Designing a minibinder against the oxalurate catabolism protein HpxZ

The site on bacterial HpxZ posed a problem of mixed chemistry. Much of it was made of loops, where nonpolar side chains lay among acids, bases and backbone groups, so a binder had to cover the oily parts without stranding the polar ones. Every structure described here came from computation, and each gain, loss or tie is likewise an estimate rather than a measurement.

Target sequence: MTLEINIPEVHAEVSAVFARYEEALVTNQRAVLDELFWNSPHTLRYGFSENHYGHADISAFRASLPVQSPPRELLRTVITTYGHYFATANVEFRREGSREIGRQSQTWIRTADGWRVAAAHVSLPV

Starting binder, 63 residues: DDDHDGTPAGRAQRLMRRLIPEFEQFLRKNGNEHIIEAAQSDDADDEAVETYRKALSQYLNWR

Modelled complex:
Amino acid sequence: MTLEINIPEVHAEVSAVFARYEEALVTNQRAVLDELFWNSPHTLRYGFSENHYGHADISAFRASLPVQSPPRELLRTVITTYGHYFATANVEFRREGSREIGRQSQTWIRTADGWRVAAAHVSLPV
Amino acid sequence: DDDHDGTPAGRAQRLMRRLIPEFEQFLRKNGNEHIIEAAQSDDADDEAVETYRKALSQYLNWR
């Protein structure tokens, strides 16, 4: 198997689904975010102060959130695709009204139902 | 001058001192001041504190 990096068509597909993810996030479309995470016990997410193992854990946490997220600006976005079935998306972002820059890494996999986030990590440097 | 610039603890303290007022202002602007009040109450229970923590976590970096 020859691994090709950033095949233009694959990169375009991942870029489109990432844009859908970002729109859902900034417009607080909880159901879309829940859909875009891989529905699997192997899906994981590390947030600022919590760790989640499995889609059910992530979904329950999302349903329990007491407020909506603030708007954010993406300062840098790097999407890299590896063959036809695997990608990473890495961003630097800033919340509206804040000077602090956060970072988010996502692992995307192509499933039978389309591209889904298999792993995600969000952090704030100190 | 509570500055510990060279240590992780000092950097974290300064960050939180900036972030908490920003976060609480966000809560007030969006009609969520009750979360602050419940967590600061003399009779705050674990649920009130956890609600505040979840709101802060979402404010900071939830994705």
């Amino acid at each position: 198997m020859t691994l090709e990096i950033n095949i233009p068509e694959v990169h375009a597909e991942v870029s489109a689904v990432f844009a859908r993810y970002e729109e859902a996030l900034v417009t607080n479309q909880r159901a879309v975010l829940d859909e875009l995470f891989w529905n699997s016990p192997h899906t994981l997410r590390y947030g600022f102060s919590e760790n989640h193992y499995g889609h059910a854990d992530i979904s329950a946490f999302r349903a329990s959130l007491p407020v909506q997220s603030p708007p954010r600006e993406l300062l840098r976005t790097v999407i890299t695709t590896y063959g036809h079935y695997f990608a990473t998306a890495n961003v630097e972002f800033r919340r509206e009204g804040s000077r602090e820059i956060g970072r988010q890494s996502q692992t995307w996999i192509r499933t039978a139902d389309g591209w889904r986030v298999a792993a995600a990590h969000v952090s704030l440097p100190v | 001058d509570d500055d510990h610039d060279g240590t992780p603890a000092g950097r974290a303290q300064r960050l939180m001192r900036r972030l908490i007022p920003e976060f609480e202002q966000f809560l007030r602007k969006n009609g969520n001041e009750h979360i602050i009040e419940a967590a600061q109450s003399d009779d705050a229970d674990d649920e009130a504190v956890e609600t505040y923590r979840k709101a802060l976590s979402q404010y900071l970096n939830w994705r």

Each round made one or more replacements in the incumbent, the best design up to that point. Replacements always refer to the binder, and the residues they contacted belong to the target.

Round 1 introduced Q40N+S41D+R63F in helix 2 and the loops. The starting design had no reliable placement on the target, so the old residues had no assignable contacts. Predicted affinity was essentially unchanged, and the start remained the incumbent. F63 lay against target R45, H52, I58, F61, R62 and L65, with a backbone hydrogen bond to Y21, while N40 and D41 found no lasting partner.

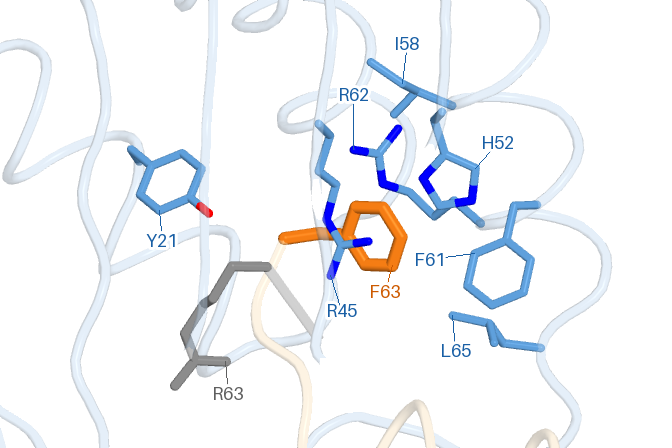
R63F near target Y21, R45, I58 and F61, with the old side chain gray, the new one orange and target residues blue. These views use one predicted model apiece and draw its polar contacts as dashes; the text goes by what most predictions agree on, which may be fewer bonds.

Round 2 tried N32M+W62Y, in helix 2 and the C-terminal loop, again with no known contacts to lose. The calculation showed no preference, and the pair was set aside. The variant could not be placed reliably either, so it said little about these positions.

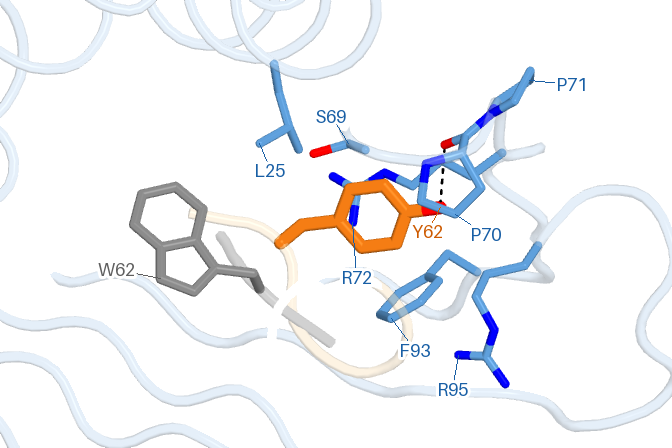
W62Y with target L25, P70, F93 and R95.

Round 3 made N32Y+N61D in the same two regions of the still unplaced binder. Computed binding went up, and this became the incumbent. Y32 rested on target V67 and hydrogen-bonded to the backbone of Q68. D61 lay against G47 and F48 and bonded to the F48 backbone, although it sat near the like charge of E50. Holding two separate target loops may have settled the binder, but neither replacement was tested alone.

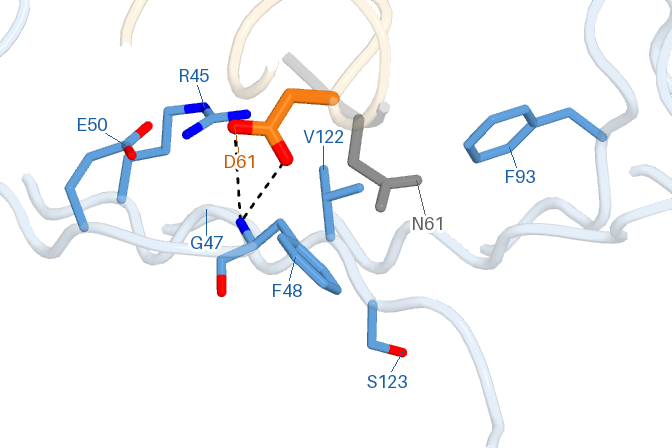
N61D with target G47, F48 and E50.

In round 4, R53M+L60F altered helix 3, where R53 formed a salt bridge with target E50 and L60 touched F48. The variant was predicted to bind worse and no longer had a dependable position. Methionine cannot pair with a carboxylate, and phenylalanine may have been too bulky beside F48; either could have been responsible.

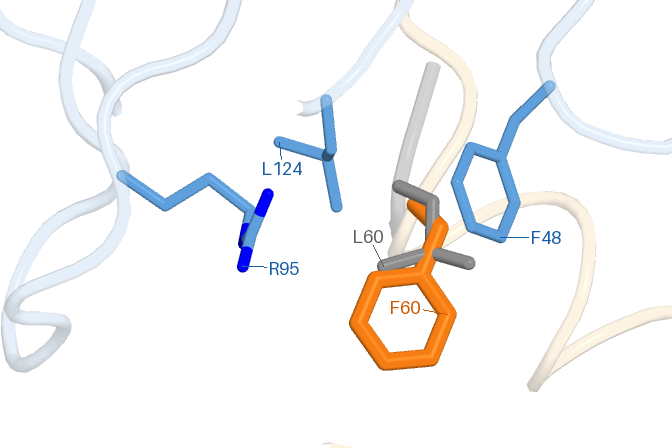
L60F with target F48, R95 and L124.

Round 5 tested Q58M in helix 3. The glutamine lay along target L65, V67 and Q68 and hydrogen-bonded to the V67 backbone. Computed binding held level, so Q58 stayed. Methionine kept the packing and added S69 but gave up the hydrogen bond, apparently an even trade.

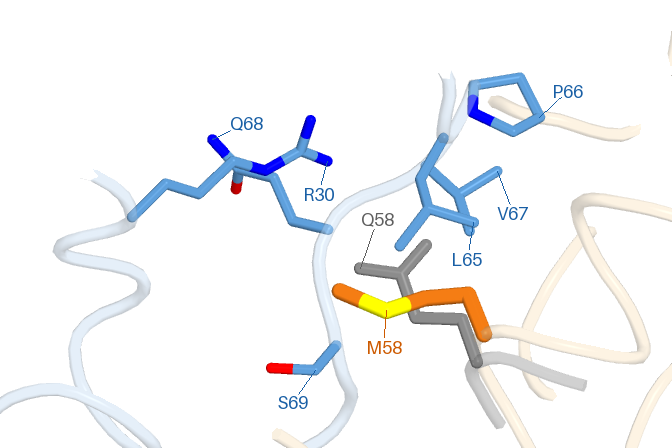
Q58M with target L65, V67, Q68 and S69.

Round 6 combined L19Y+F26T+K54Y. In helix 1, L19 touched target E100 and F26 covered P70, while K54 in helix 3 bonded to S64 and leaned on P66. Predicted affinity decreased sharply, and the binder lost its defined placement. Removing the ring from the proline while fitting two tyrosines elsewhere may have disrupted too much at once.

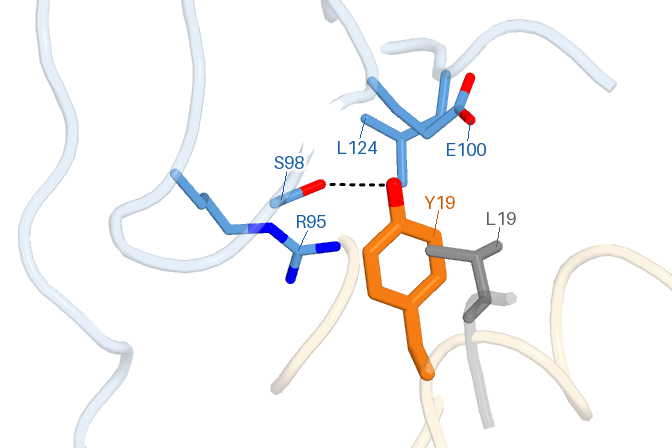
L19Y with target R95, S98, E100 and L124.

Round 7 made R63I at the C terminus. The arginine had a salt bridge with target E50 and touched F61 and L65, but also pressed against the positive R45. The calculation favored the replacement, which was kept. I63 nestled against R45, I58 and F61, with a backbone hydrogen bond to R62. Binder L15 and M16 reached target F48, and D61 no longer crowded E50. Relief of repulsion in a largely nonpolar spot probably outweighed the lost salt bridge. Phenylalanine had brought no gain here, but in a different background and alongside other changes.

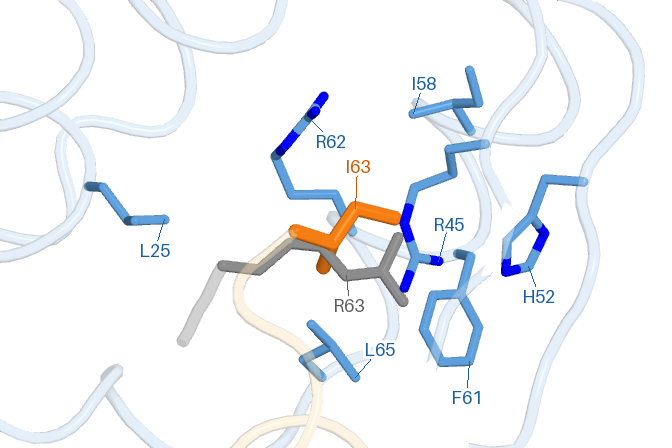
R63I with target R45, I58, F61 and R62.

Round 8 used F26Y to add a hydroxyl to the ring on target P70. By the model, binding was about as likely as before, and F26 was retained. Tyrosine preserved the contact and bonded to the Q68 backbone, perhaps only compensating for the water it displaced.

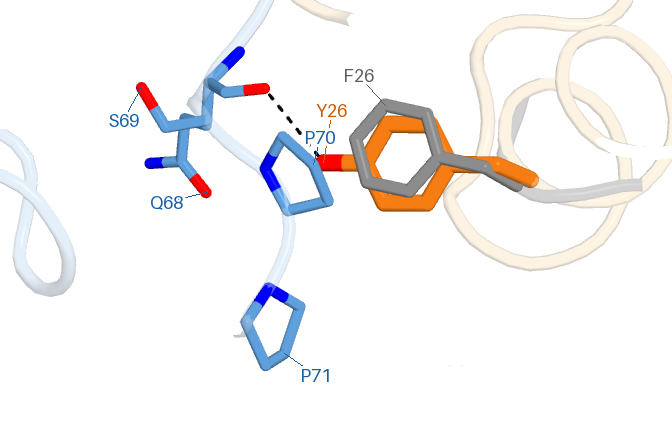
F26Y with target Q68 and P70.

Round 9 brought Y59H to the end of helix 3, where tyrosine lay on target P70 and R95 and made a backbone hydrogen bond to R95. Computed binding went down. Histidine kept that bond and the proline contact but no longer packed on R95, and binder M16 left target F48. The smaller, more polar ring probably covered the arginine less well.

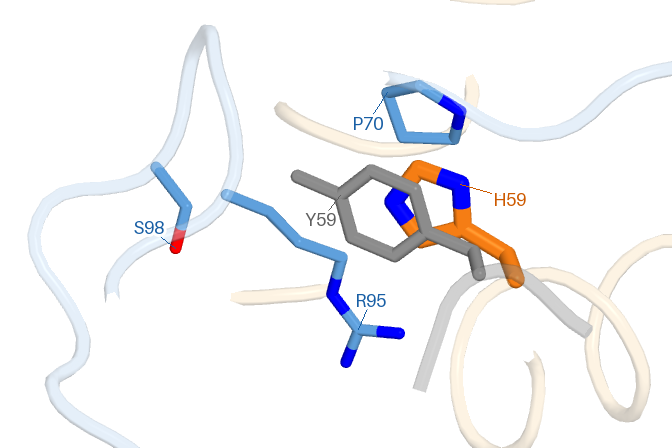
Y59H with target P70, R95 and S98.

Round 10 paired L60I+D61S. Both old residues touched target F48, and D61 also contacted G47 and bonded to the F48 backbone. Predicted affinity increased, giving a new incumbent. I60 reached L124 as well as F48. S61 kept the aspartate's contacts, added V122 and hydrogen-bonded to R45 through both backbone and side chain. A small hydroxyl seemed well suited to this spot, though the isoleucine may have shared the credit.

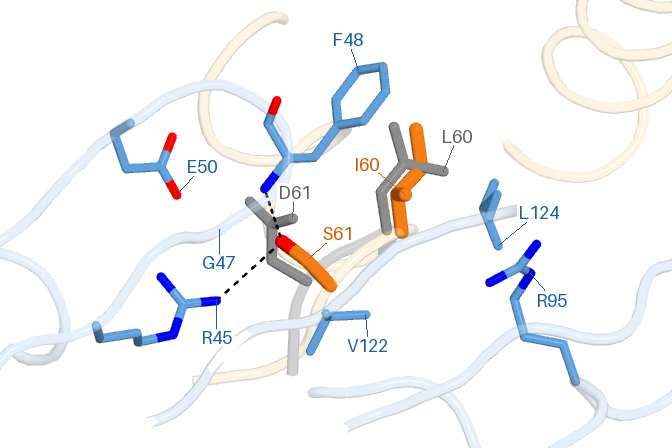
L60I+D61S with target R45, G47, F48, V122 and L124.

Round 11 applied K54M+Y59R+S61A. K54 had bonded to target S64 and touched F61 and P66, Y59 had covered P70 and R95, and S61 had bonded to R45 and F48. The variant was far less likely to bind, by the model, and had no reliable placement. Plausible causes included the missing serine hydroxyl and a new positive charge beside target R95, but the three effects could not be separated.

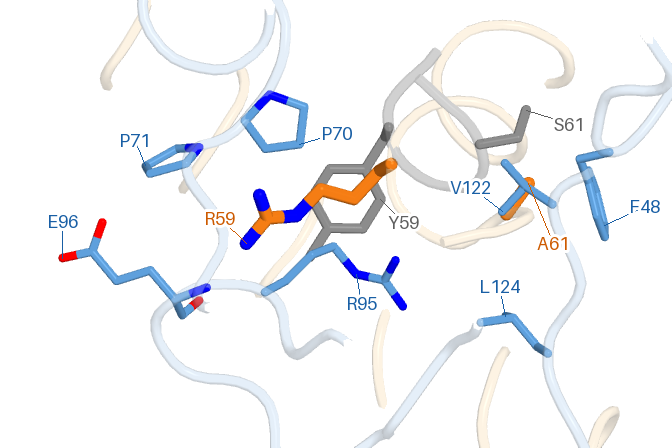
Y59R+S61A, with the variant laid onto the earlier design's pose, near target F48, P70, R95 and V122.

Round 12 tested L19F+R53Y. L19 by then only grazed target R95 and L124, while R53 bonded to S49 and paired with E50. The calculation strongly disfavored the pair. F19 settled on E100 and L124, but Y53 held no steady contact, and binder R11 and L15 lost target V126 and E100, respectively. As in round 4, the salt bridge was gone, which suggested that it mattered without isolating it.

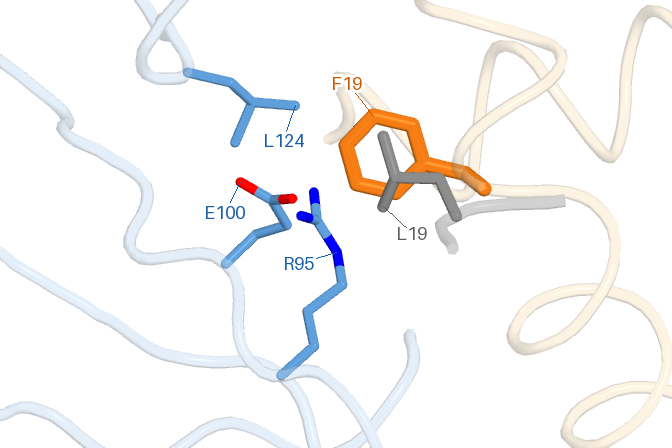
L19F with target R95, E100 and L124.

In round 13, the replacements were R11W+A12V+Y32I. R11 and A12 in helix 1 both touched target V126, and Y32 held V67 and the Q68 backbone. This design was predicted to bind worse. Neither W11 nor V12 stayed on the target, and I32 kept V67 but had no hydroxyl to offer Q68. Losses at both edges of the interface probably added up.

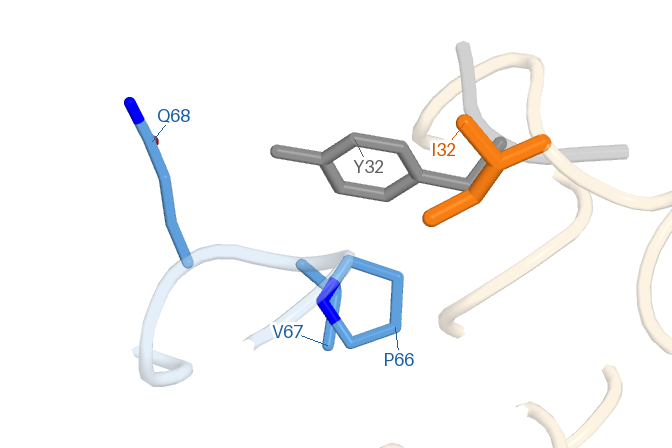
Y32I with target P66, V67 and Q68.

Round 14 changed only the serine that bonded to target R45 and the F48 backbone, with S61V. Predicted affinity decreased. Valine still touched F48 and V122 but made none of the hydrogen bonds, and binder K54 slipped off target F61. The position evidently called for a polar group, consistent with the earlier results for aspartate and alanine.

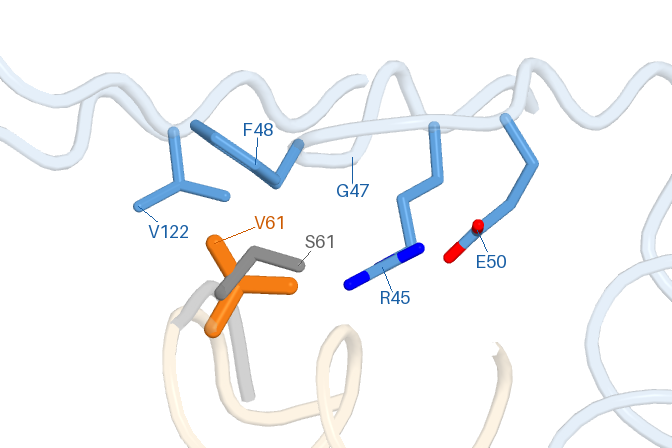
S61V with target R45, G47, F48 and V122.

Round 15 made E22G+W62N. E22 in helix 1 bonded to target S98. W62 spread over L25, S69, P70, R72, F93 and R95, with hydrogen bonds to R45 and the P70 backbone. Computed binding rose, and both replacements were carried forward. N62 kept those bonds, stayed on L25 and P70, and added a bond to S69. G22 only brushed G97, while binder K29 gained a salt bridge with target E96. A compact amide may have fitted better than the indole, or removing an acid near target E96 and E100 may have helped.

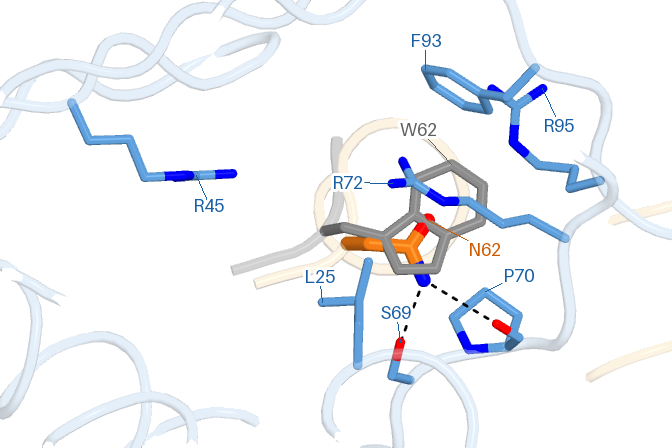
W62N with target L25, R45, S69, P70 and F93.

Round 16 introduced F23A+D46P+K54L. F23 in helix 1 and D46 in helix 3 had no stable target contacts, while K54 touched F61 and P66 and bonded to S64. The result was more likely to bind, by the model, and became the incumbent. L54 sat among F61, L65 and P66, a nonpolar patch that plausibly suited leucine. A23 and P46 stayed off the target but could have acted through the fold. Tyrosine and methionine at 54 had appeared only in triple variants, so their poor showing did not settle what the position preferred.

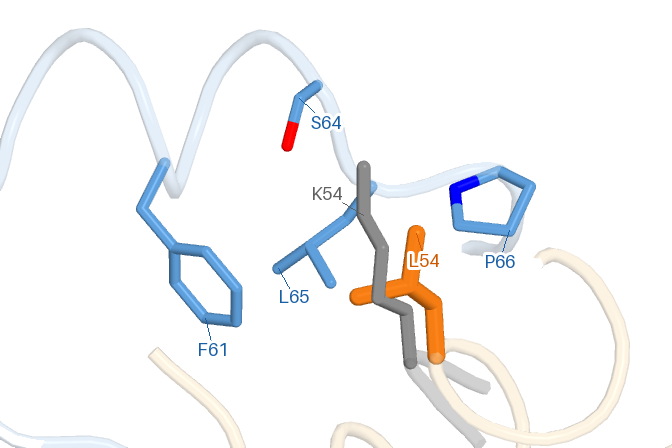
K54L with target F61, S64, L65 and P66.

Round 17 revisited the tail with N62Q+I63K. N62 was bonded to target S69, R95 and the P70 backbone, and I63 lay on R45, F61 and R62. Computed binding fell steeply. Q62 exchanged the R95 bond for one to R72, and K63 returned a positive charge to the vicinity of R45. Binder I60 lost target L124, and S61 lost F48 and V122. Repulsion fitted the lesson of round 7, though the longer amide might also have displaced the tail.

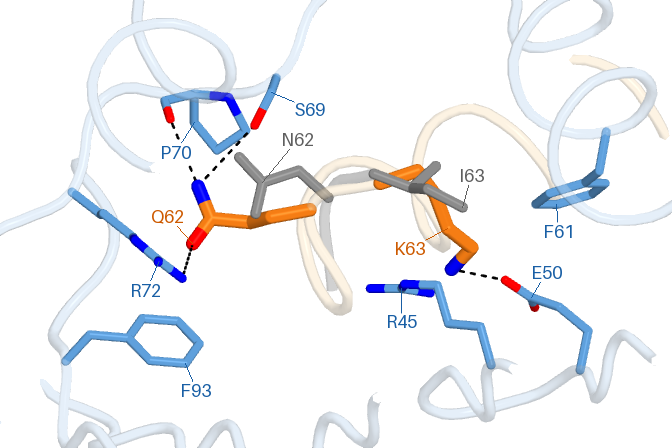
N62Q+I63K with target R45, F61, S69, P70 and R72.

Round 18 tried T7S+S57I. T7, in a loop, had no persistent contact, whereas S57 in helix 3 hydrogen-bonded to target E50. The pair was disfavored by the calculation. S7 stayed clear of the target, I57 only skimmed S49, E50 and F61, and binder R53 lost its salt bridge. The likeliest cause was that the E50 carboxylate had lost both partners.

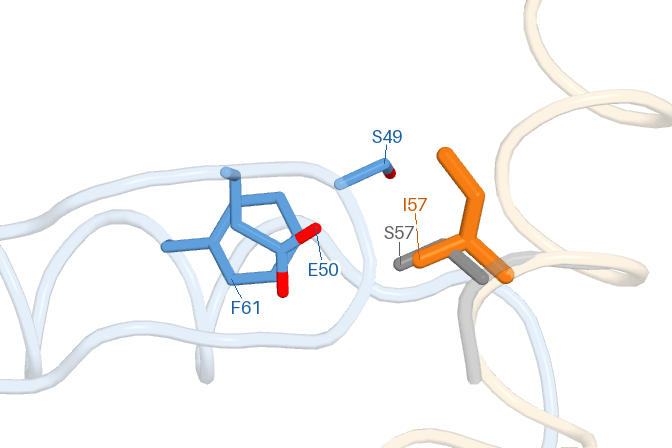
S57I with target S49, E50 and F61.

Round 19 made P21A in helix 1, where the proline had no steady contact with the target. The variant was predicted to bind worse. Alanine made no lasting contact either, so direct interactions did not explain the result. Binder R11, L15 and N30 lost contacts while others appeared, hinting that the proline helped to shape the helix.

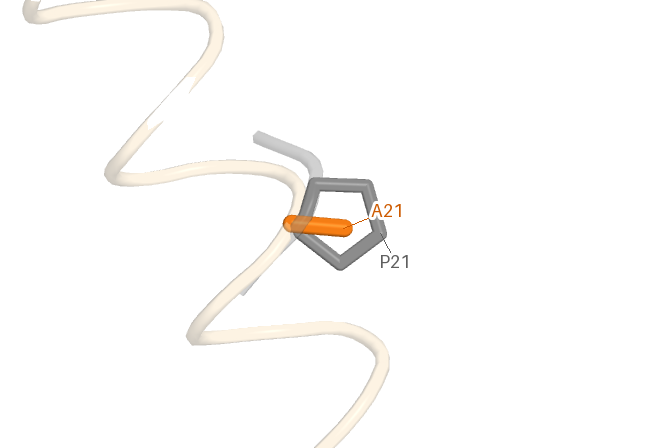
P21A, with no target residue near enough to be drawn.

The best design overall was the incumbent from round 16, carrying E22G+F23A+N32Y+D46P+K54L+L60I+N61S+W62N+R63I. It had a confidently modelled interface and was predicted to bind far better than the start.

Final binder: DDDHDGTPAGRAQRLMRRLIPGAEQFLRKNGYEHIIEAAQSDDADPEAVETYRLALSQYISNI

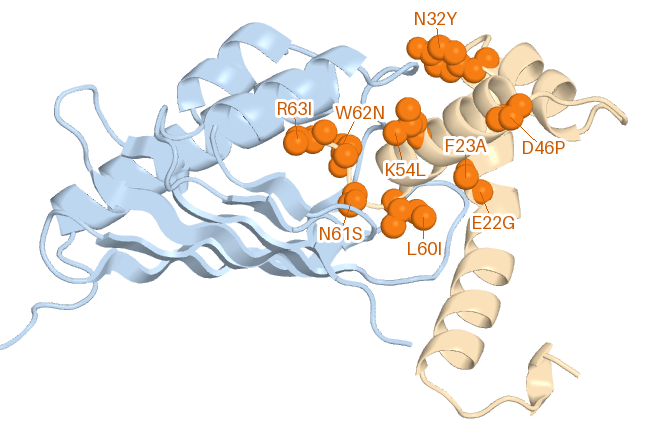
The final complex, with the target pale blue, the binder pale orange and side chains that differ from the start as orange spheres.

The predictions favored an interface carried by the binder's helix 3 and tail. They preferred a large aromatic at 59 against target R95, an aliphatic residue at 60 on F48 and L124, a small hydroxyl at 61 near R45 and the F48 backbone, a short amide at 62 by S69 and P70, and an uncharged, branched side chain at 63 between R45 and F61. Around these, the favored designs offered R53 and S57 to target E50, L54 to the F61, L65 and P66 patch, Y32 to V67 and Q68, and an aromatic ring at 26 to P70. Position 58 accepted glutamine or methionine.

The calculations argued against a positive charge at 63, a nonpolar residue at 61, a smaller ring at 59, removing the partners of target E50, and replacing binder P21 with alanine. The preferences at 21, 59, 61 and 63 rested on single replacements, while most others were inferred from combinations and remained less certain.